# Side-chain swaps in a minibinder against a bacterial PIN domain-containing protein

A tryptophan in a loop marks the binding site on this target, a bacterial PIN domain-containing protein. The rest of the site mixes methionines and leucines with acidic and basic side chains. The binder is a helical minibinder of 66 residues.

Target sequence: MKLLLDTHIILWALDDNPRLPLEARRFIMDEKNDIYYSTASVWETAIKYMSRPDKIWIGGSKLSELCRKMGYRMLPIEDRHVMALETLVCHNQDHNDPFDRMMIAQAKADGLKFVTHDYKISFYEEPCVLSV

Starting binder sequence: QEEQRERDREAERRFARLIRRIAREAERGSFFSGGPSAFTRLIESLDPEEAPLFARVYFRYRAENA

Co-folded model of the target and the binder:
């Protein structure tokens, strides 16, 4: 499968963090899976680092570097991904994360599974969402 | 596919002590606190062809010994 990891899954994987769900660890270690990270996650991490460098020691540049070291492939944001955003319908009005919305759209447009730990993502009812 | 599985088995044998050491270390790094884990520091030091191989076999070990 082609798997697009959400930002927290990426950070937990790069850090060997015990909060990484076992199911996500099994997906990442399977040699049949191609692992992707979005420029949306690079952007999100850069914003968090610029805002609160006392709370996170890694910026977007380092996240991108480590992802490449892990053999993850970059999925740049393209026009088709932005257009796919118009097709998303969230059945719970409480979800407003623009980074998550962009990554769902990328996965939908390009035939990836979006791996996430956030249960609120299931409210999009998109087949590309893979909750772990 | 079978070639990748054979490479993984060879890597598991080659990295066996290092995998066990990193898994046993009590240090839990966090990008939110504490700085890089032993795993992260090793990934940064490995050659580009070695790092993804190590990462995959390490994650397999962690999944099997969870």
């Amino acid at each position: 499968m082609k798997l697009l990891l959400d930002t927290h899954i990426i950070l937990w994987a790069l850090d060997d963090n015990p909060r990484l769900p076992l199911e996500a660890r099994r997906f990442i270690m399977d040699e049949k899976n191609d692992i992707y990270y979005s420029t949306a996650s690079v952007w999100e991490t850069a914003i968090k680092y610029m805002s609160r460098p006392d709370k996170i020691w890694i910026g977007g540049s380092k996240l991108s570097e480590l992802c490449r070291k892990m053999g993850y492939r970059m999925l740049p944001i393209e026009d088709r991904h932005v257009m796919a955003l118009e097709t998303l319908v969230c059945h719970n009005q409480d979800h407003n994360d623009p980074f998550d919305r962009m990554m769902i759209a990328q996965a939908k447009a390009d035939g990836l599974k979006f791996v996430t730990h956030d249960y609120k993502i299931s409210f999009y009812e998109e087949p590309c969402v893979l909750s772990v | 596919q079978e070639e990748q599985r054979e490479r993984d088995r060879e890597a598991e044998r080659r990295f066996a002590r290092l995998i066990r050491r990193i898994a046993r270390e009590a240090e839990r790094g966090s990008f939110f606190s504490g700085g890089p884990s032993a795993f992260t520091r090793l990934i940064e030091s490995l050659d580009p062809e070695e790092a993804p191989l190590f990462a995959r076999v390490y994650f397999r070990y962690r999944a099997e010994n969870a």

All structures and binding outcomes here are computed, and none has been measured. Each candidate carries one or more swaps in the binder and is compared with the reference, the best design so far, which is initially the starting binder.

## 1. Positions 39 and 56

When F to Y at position 39 and R to V at position 56 are introduced, the predicted complex is weaker. In the reference, F39 in helix 2 rests against target L14, D16 and M70, and R56 in helix 3 against target M29 and E31. The candidate cannot be placed reliably, so either the added hydroxyl or the shorter valine could be responsible. Both swaps are dropped.

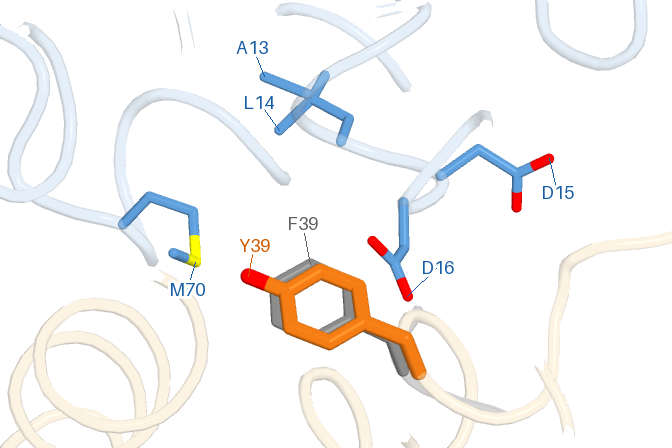
F to Y at position 39, with the old side chain gray, the new one orange, and target A13, L14, D15, D16 and M70 blue. Throughout, dashed lines are the polar contacts of just the one model drawn; the discussion ignores those that don't recur across predictions.

## 2. Position 39

What F to L at position 39 does to predicted binding is essentially nothing. Leucine keeps contact with target D16 but loses L14 and M70, while binder P52 picks up M70. Such rearrangement may compensate for the smaller hydrophobic side chain. The reference stands.

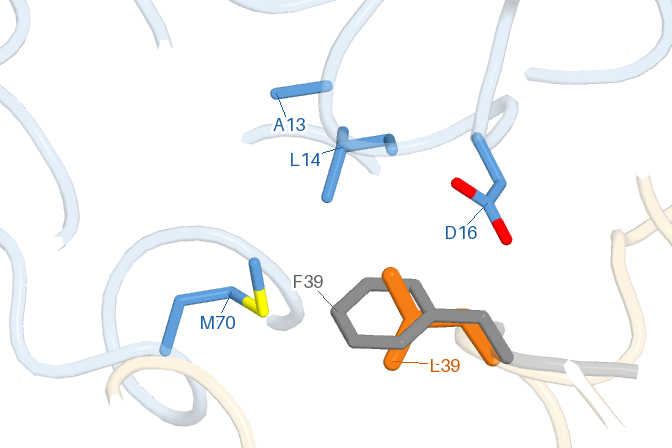
F to L at position 39, with target A13, L14, D16 and M70.

## 3. Positions 31 and 55

The computed outcome of F to S at position 31 with A to L at position 55 is a loss of binding. Binder F31, in a loop, only grazes target D15, whereas A55 in helix 3 sits against target M70. Leucine may crowd that methionine, but no dependable complex emerges and neither swap is isolated. Neither is kept.

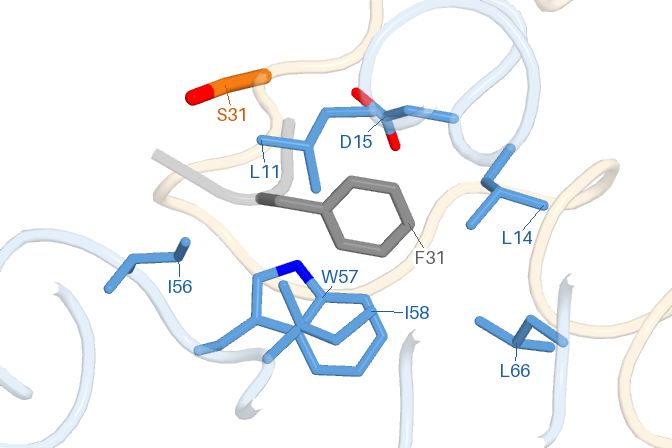
F to S at position 31, overlaid on the reference pose, with target residues including L14, D15 and W57.

## 4. Positions 31 and 44

Given F to R at position 31 and E to A at position 44, the candidate is expected to roughly equal the reference in binding. Binder R31 finds no lasting partner. In helix 2, alanine gives up a salt bridge with target K62 but also removes a negative charge near target E65, effects that may cancel. The reference is unchanged.

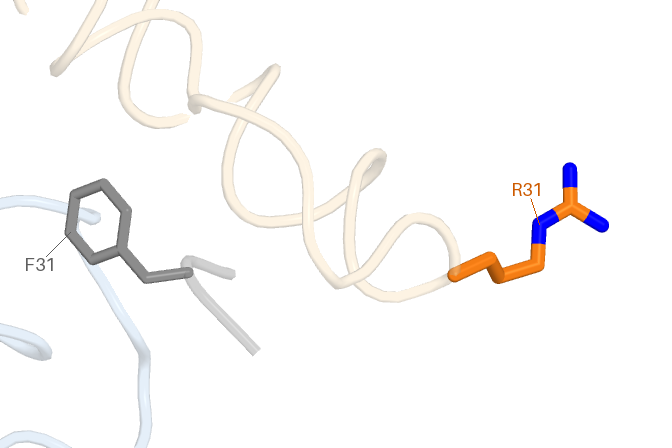
F to R at position 31, with the old binder overlaid on the new pose and no target residue near enough to draw.

## 5. Position 43

With I to V at position 43, the modelled complex is about as tight as before. Valine still meets target M70 from helix 2, suggesting that a slightly smaller nonpolar side chain suffices. The swap is not carried forward.

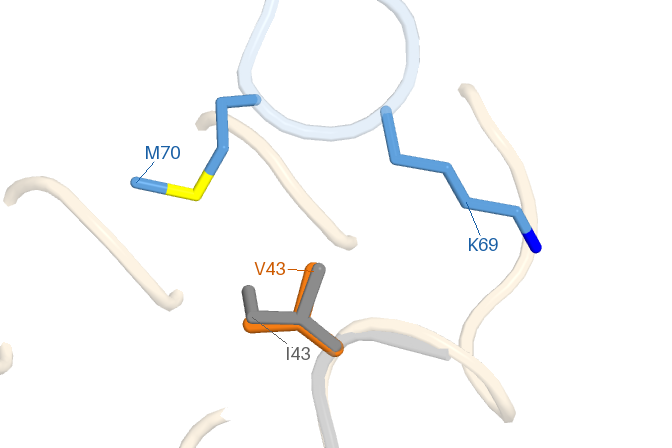
I to V at position 43, with target K69 and M70.

## 6. Position 32

F to L at position 32 has essentially no effect on predicted binding. Phenylalanine only brushes target R19, whereas leucine lies against target D15 and its backbone hydrogen bonds to D15 and W57. These added loop contacts bring no evident benefit, and the reference stays.

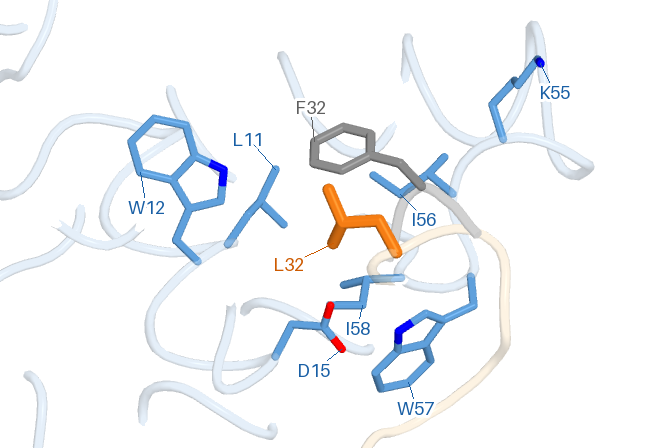
F to L at position 32, with target residues including D15, K55 and W57.

## 7. Position 43

The outcome of I to D at position 43 is a large predicted loss of binding. Isoleucine lies against target M70, and the aspartate candidate has no reliable placement. Since valine is tolerated, the likely cost is burying a charge against a nonpolar surface. The swap is discarded.

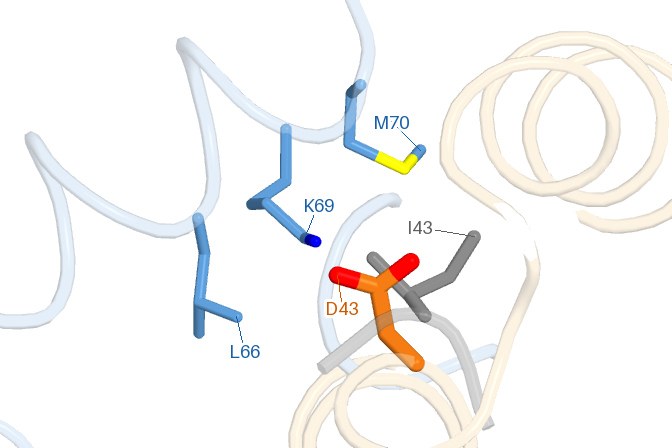
I to D at position 43, overlaid on the reference pose, with target L66, K69 and M70.

## 8. Positions 36 and 63

Given P to Y at position 36 and A to V at position 63, the candidate is expected to far surpass the reference in binding. In the binder loop, tyrosine keeps proline's contact with target W57 and extends to I58. In helix 3, alanine scarcely reaches target L22, R25 and R26, whereas valine settles against them and M29.

Both swaps plausibly bury more nonpolar surface, though their contributions cannot be separated. This candidate becomes the reference.

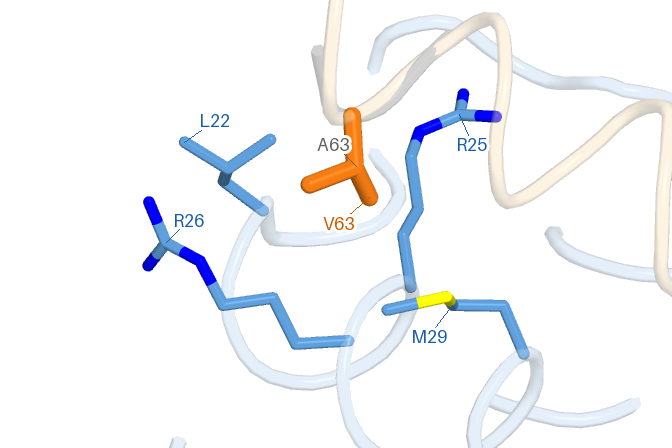
A to V at position 63, with target L22, R25, R26 and M29.

## 9. Positions 1 and 59

When Q to M at position 1 and F to I at position 59 are introduced, predicted binding is about the same. The binder's first residue loses a marginal contact with target E31. In helix 3, isoleucine retains target R25 and M29 but loses A13, L20 and I28. The contacts do not explain why this costs so little. The reference is retained.

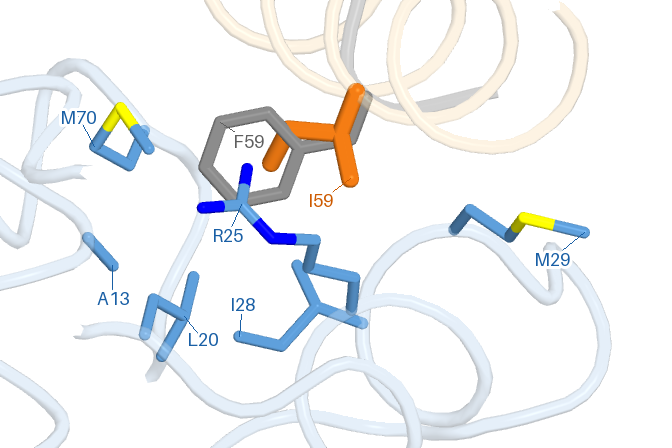
F to I at position 59, with target residues including A13, L20, R25, I28 and M29.

## 10. Position 48

P to D at position 48 does essentially nothing to computed binding. The loop proline has no stable partner, while aspartate forms a salt bridge with target K69. The cost of shedding water may offset that attraction. The swap is not adopted.

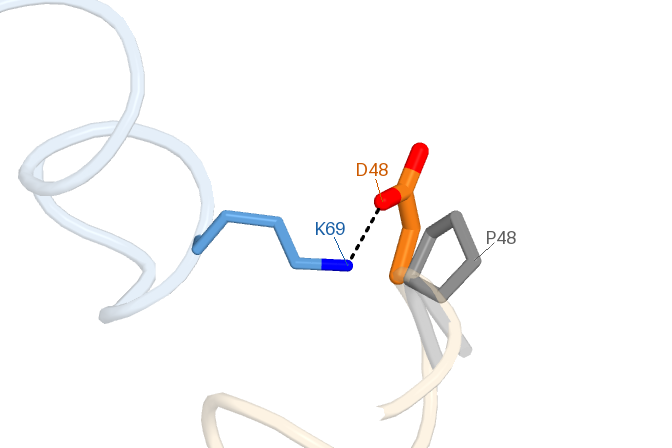
P to D at position 48, with target K69.

## 11. Position 37

The predicted result of S to Y at position 37 is a loss of binding. The loop serine hydrogen bonds to the backbone of target D15. Tyrosine instead leans on target D15 and W57, and binder Y36 loses target I58. The added bulk apparently cannot replace a well-placed hydrogen bond, and serine stays.

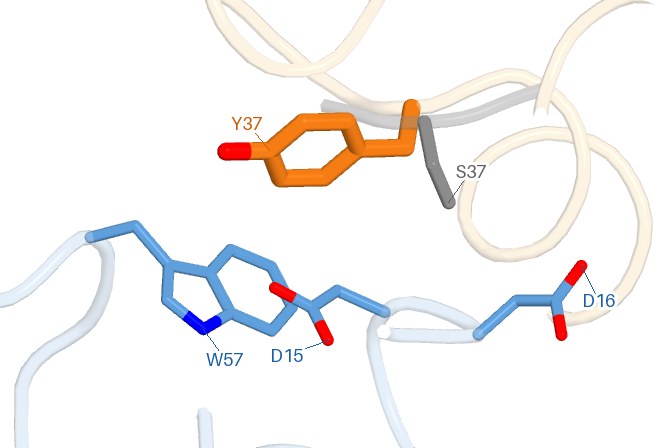
S to Y at position 37, with target D15, D16 and W57.

## 12. Position 26

With A to Y at position 26, the candidate is expected to match the reference in binding. Alanine in helix 1 just reaches target D16, and tyrosine makes no persistent contact, so the position appears peripheral. The reference holds.

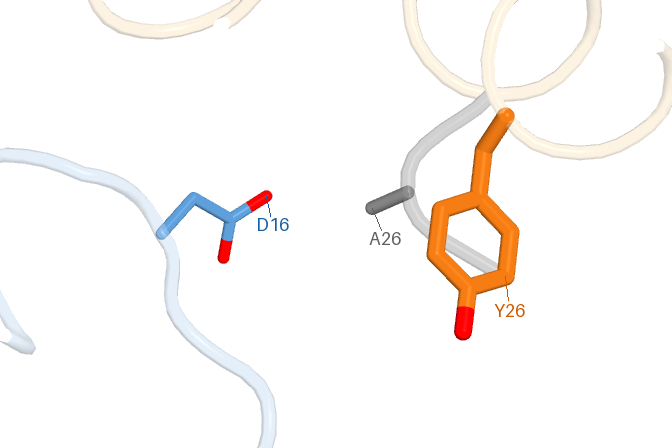
A to Y at position 26, with target D16.

## 13. Position 31

When F to R at position 31 is introduced alone, the modelled complex is tighter. Phenylalanine has no consistent partner in this reference, while arginine forms a salt bridge with target D15, the probable source of the gain.

The same swap makes no such bridge in candidate 4, which carries A44 and lacks Y36 and V63, so its value seems to depend on the surrounding binder. This candidate becomes the reference.

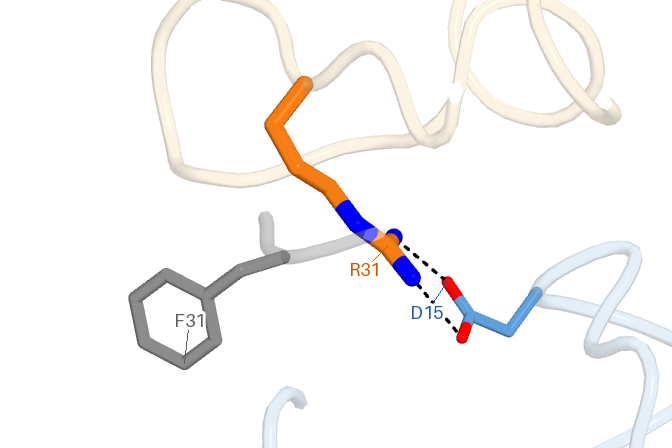
F to R at position 31, with the old binder overlaid on the new pose beside target D15.

## 14. Positions 60 and 62

Together, R to P at position 60 and R to Y at position 62 sharply reduce predicted binding. Binder R60 hydrogen bonds to the backbone of target M29 and pairs with E31, while binder R62 pairs with target D16. No trustworthy complex emerges for the candidate. Removing the positive charges may be costly, and proline may also distort helix 3. Both swaps are rejected.

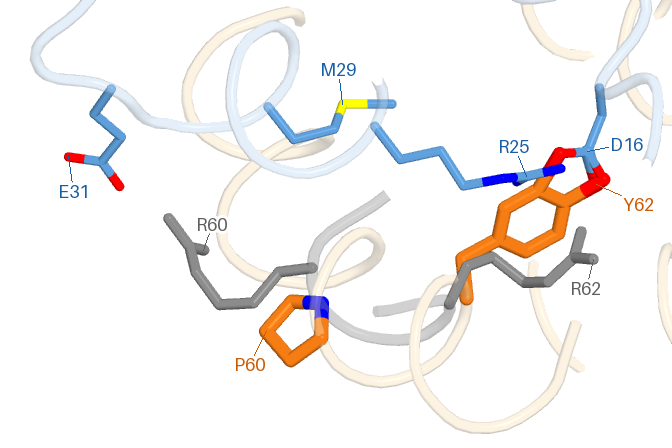
R to P at position 60 and R to Y at position 62, with target D16, R25, M29 and E31.

## 15. Positions 5 and 51

The outcome of R to E at position 5 with A to S at position 51 is no real change in predicted binding. In helix 1, arginine's contact with target E31 gives way to a like-charge encounter. In helix 3, serine keeps alanine's contact with target K69 and adds a hydrogen bond to its backbone. These effects may balance, and the reference remains.

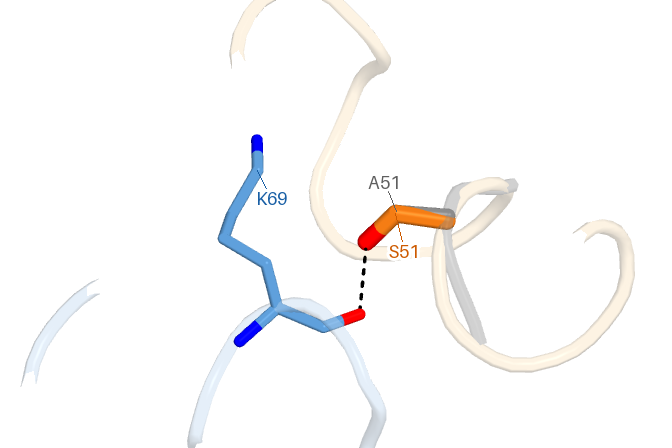
A to S at position 51, with target K69.

## 16. Positions 44 and 47

Given E to P at position 44 and D to L at position 47, the candidate is expected to fall far short of the reference in binding. Binder E44 pairs with target K62, and loop residue D47 skims target K69. The candidate's placement is uncertain. Because candidate 4 tolerates losing that salt bridge, disruption of helix 2 by proline is a likelier cause, though leucine may contribute. Neither swap is kept.

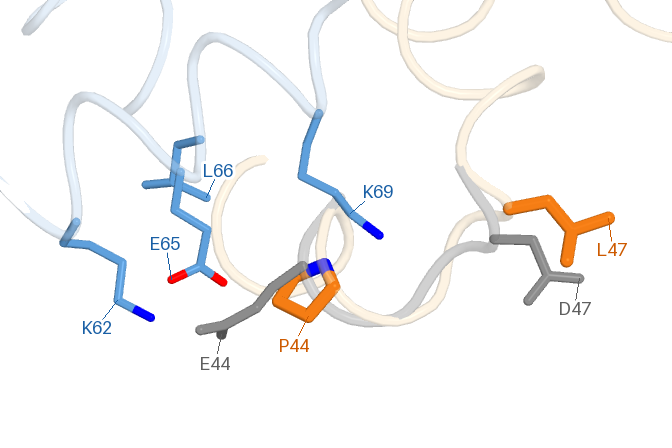
E to P at position 44 and D to L at position 47, overlaid on the reference pose, with target K62, E65, L66 and K69.

## The final design

Candidate 13 is the best overall and is predicted to bind far better than the starting binder. It carries F to R at position 31, P to Y at position 36 and A to V at position 63.

Final binder sequence: QEEQRERDREAERRFARLIRRIAREAERGSRFSGGYSAFTRLIESLDPEEAPLFARVYFRYRVENA

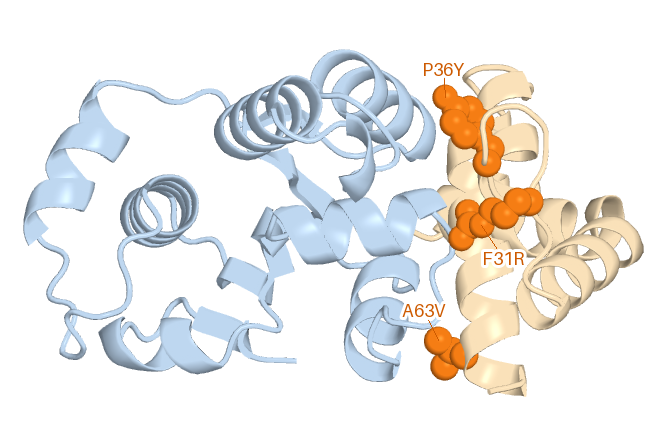
The final complex, with the target pale blue, the binder pale orange and the side chains that differ from the start as orange spheres.

## What this target wants from a binder

The predictions favor nonpolar coverage of the site. Binder Y36 against target W57 and binder V63 against target L22 and M29 give the largest gain as a pair. Binder F39, I43 and A55 gather around target M70, and binder F59 lies by target I28 and M29. Positions 39, 43 and 59 each accept a somewhat smaller hydrophobic side chain.

Around this core, the predictions favor arginines at binder positions 31, 60 and 62, facing target D15, E31 and D16 respectively, though only position 31 is tested alone. They also favor a small hydrogen-bonding side chain, serine, at position 37. Other added polar contacts do not necessarily help.

The changes to avoid are a negative charge at binder position 43 and a bulky ring at 37. Proline at helical positions 44 or 60, tyrosine at 39 and leucine at 55 are also suspect, although each appears only alongside another swap.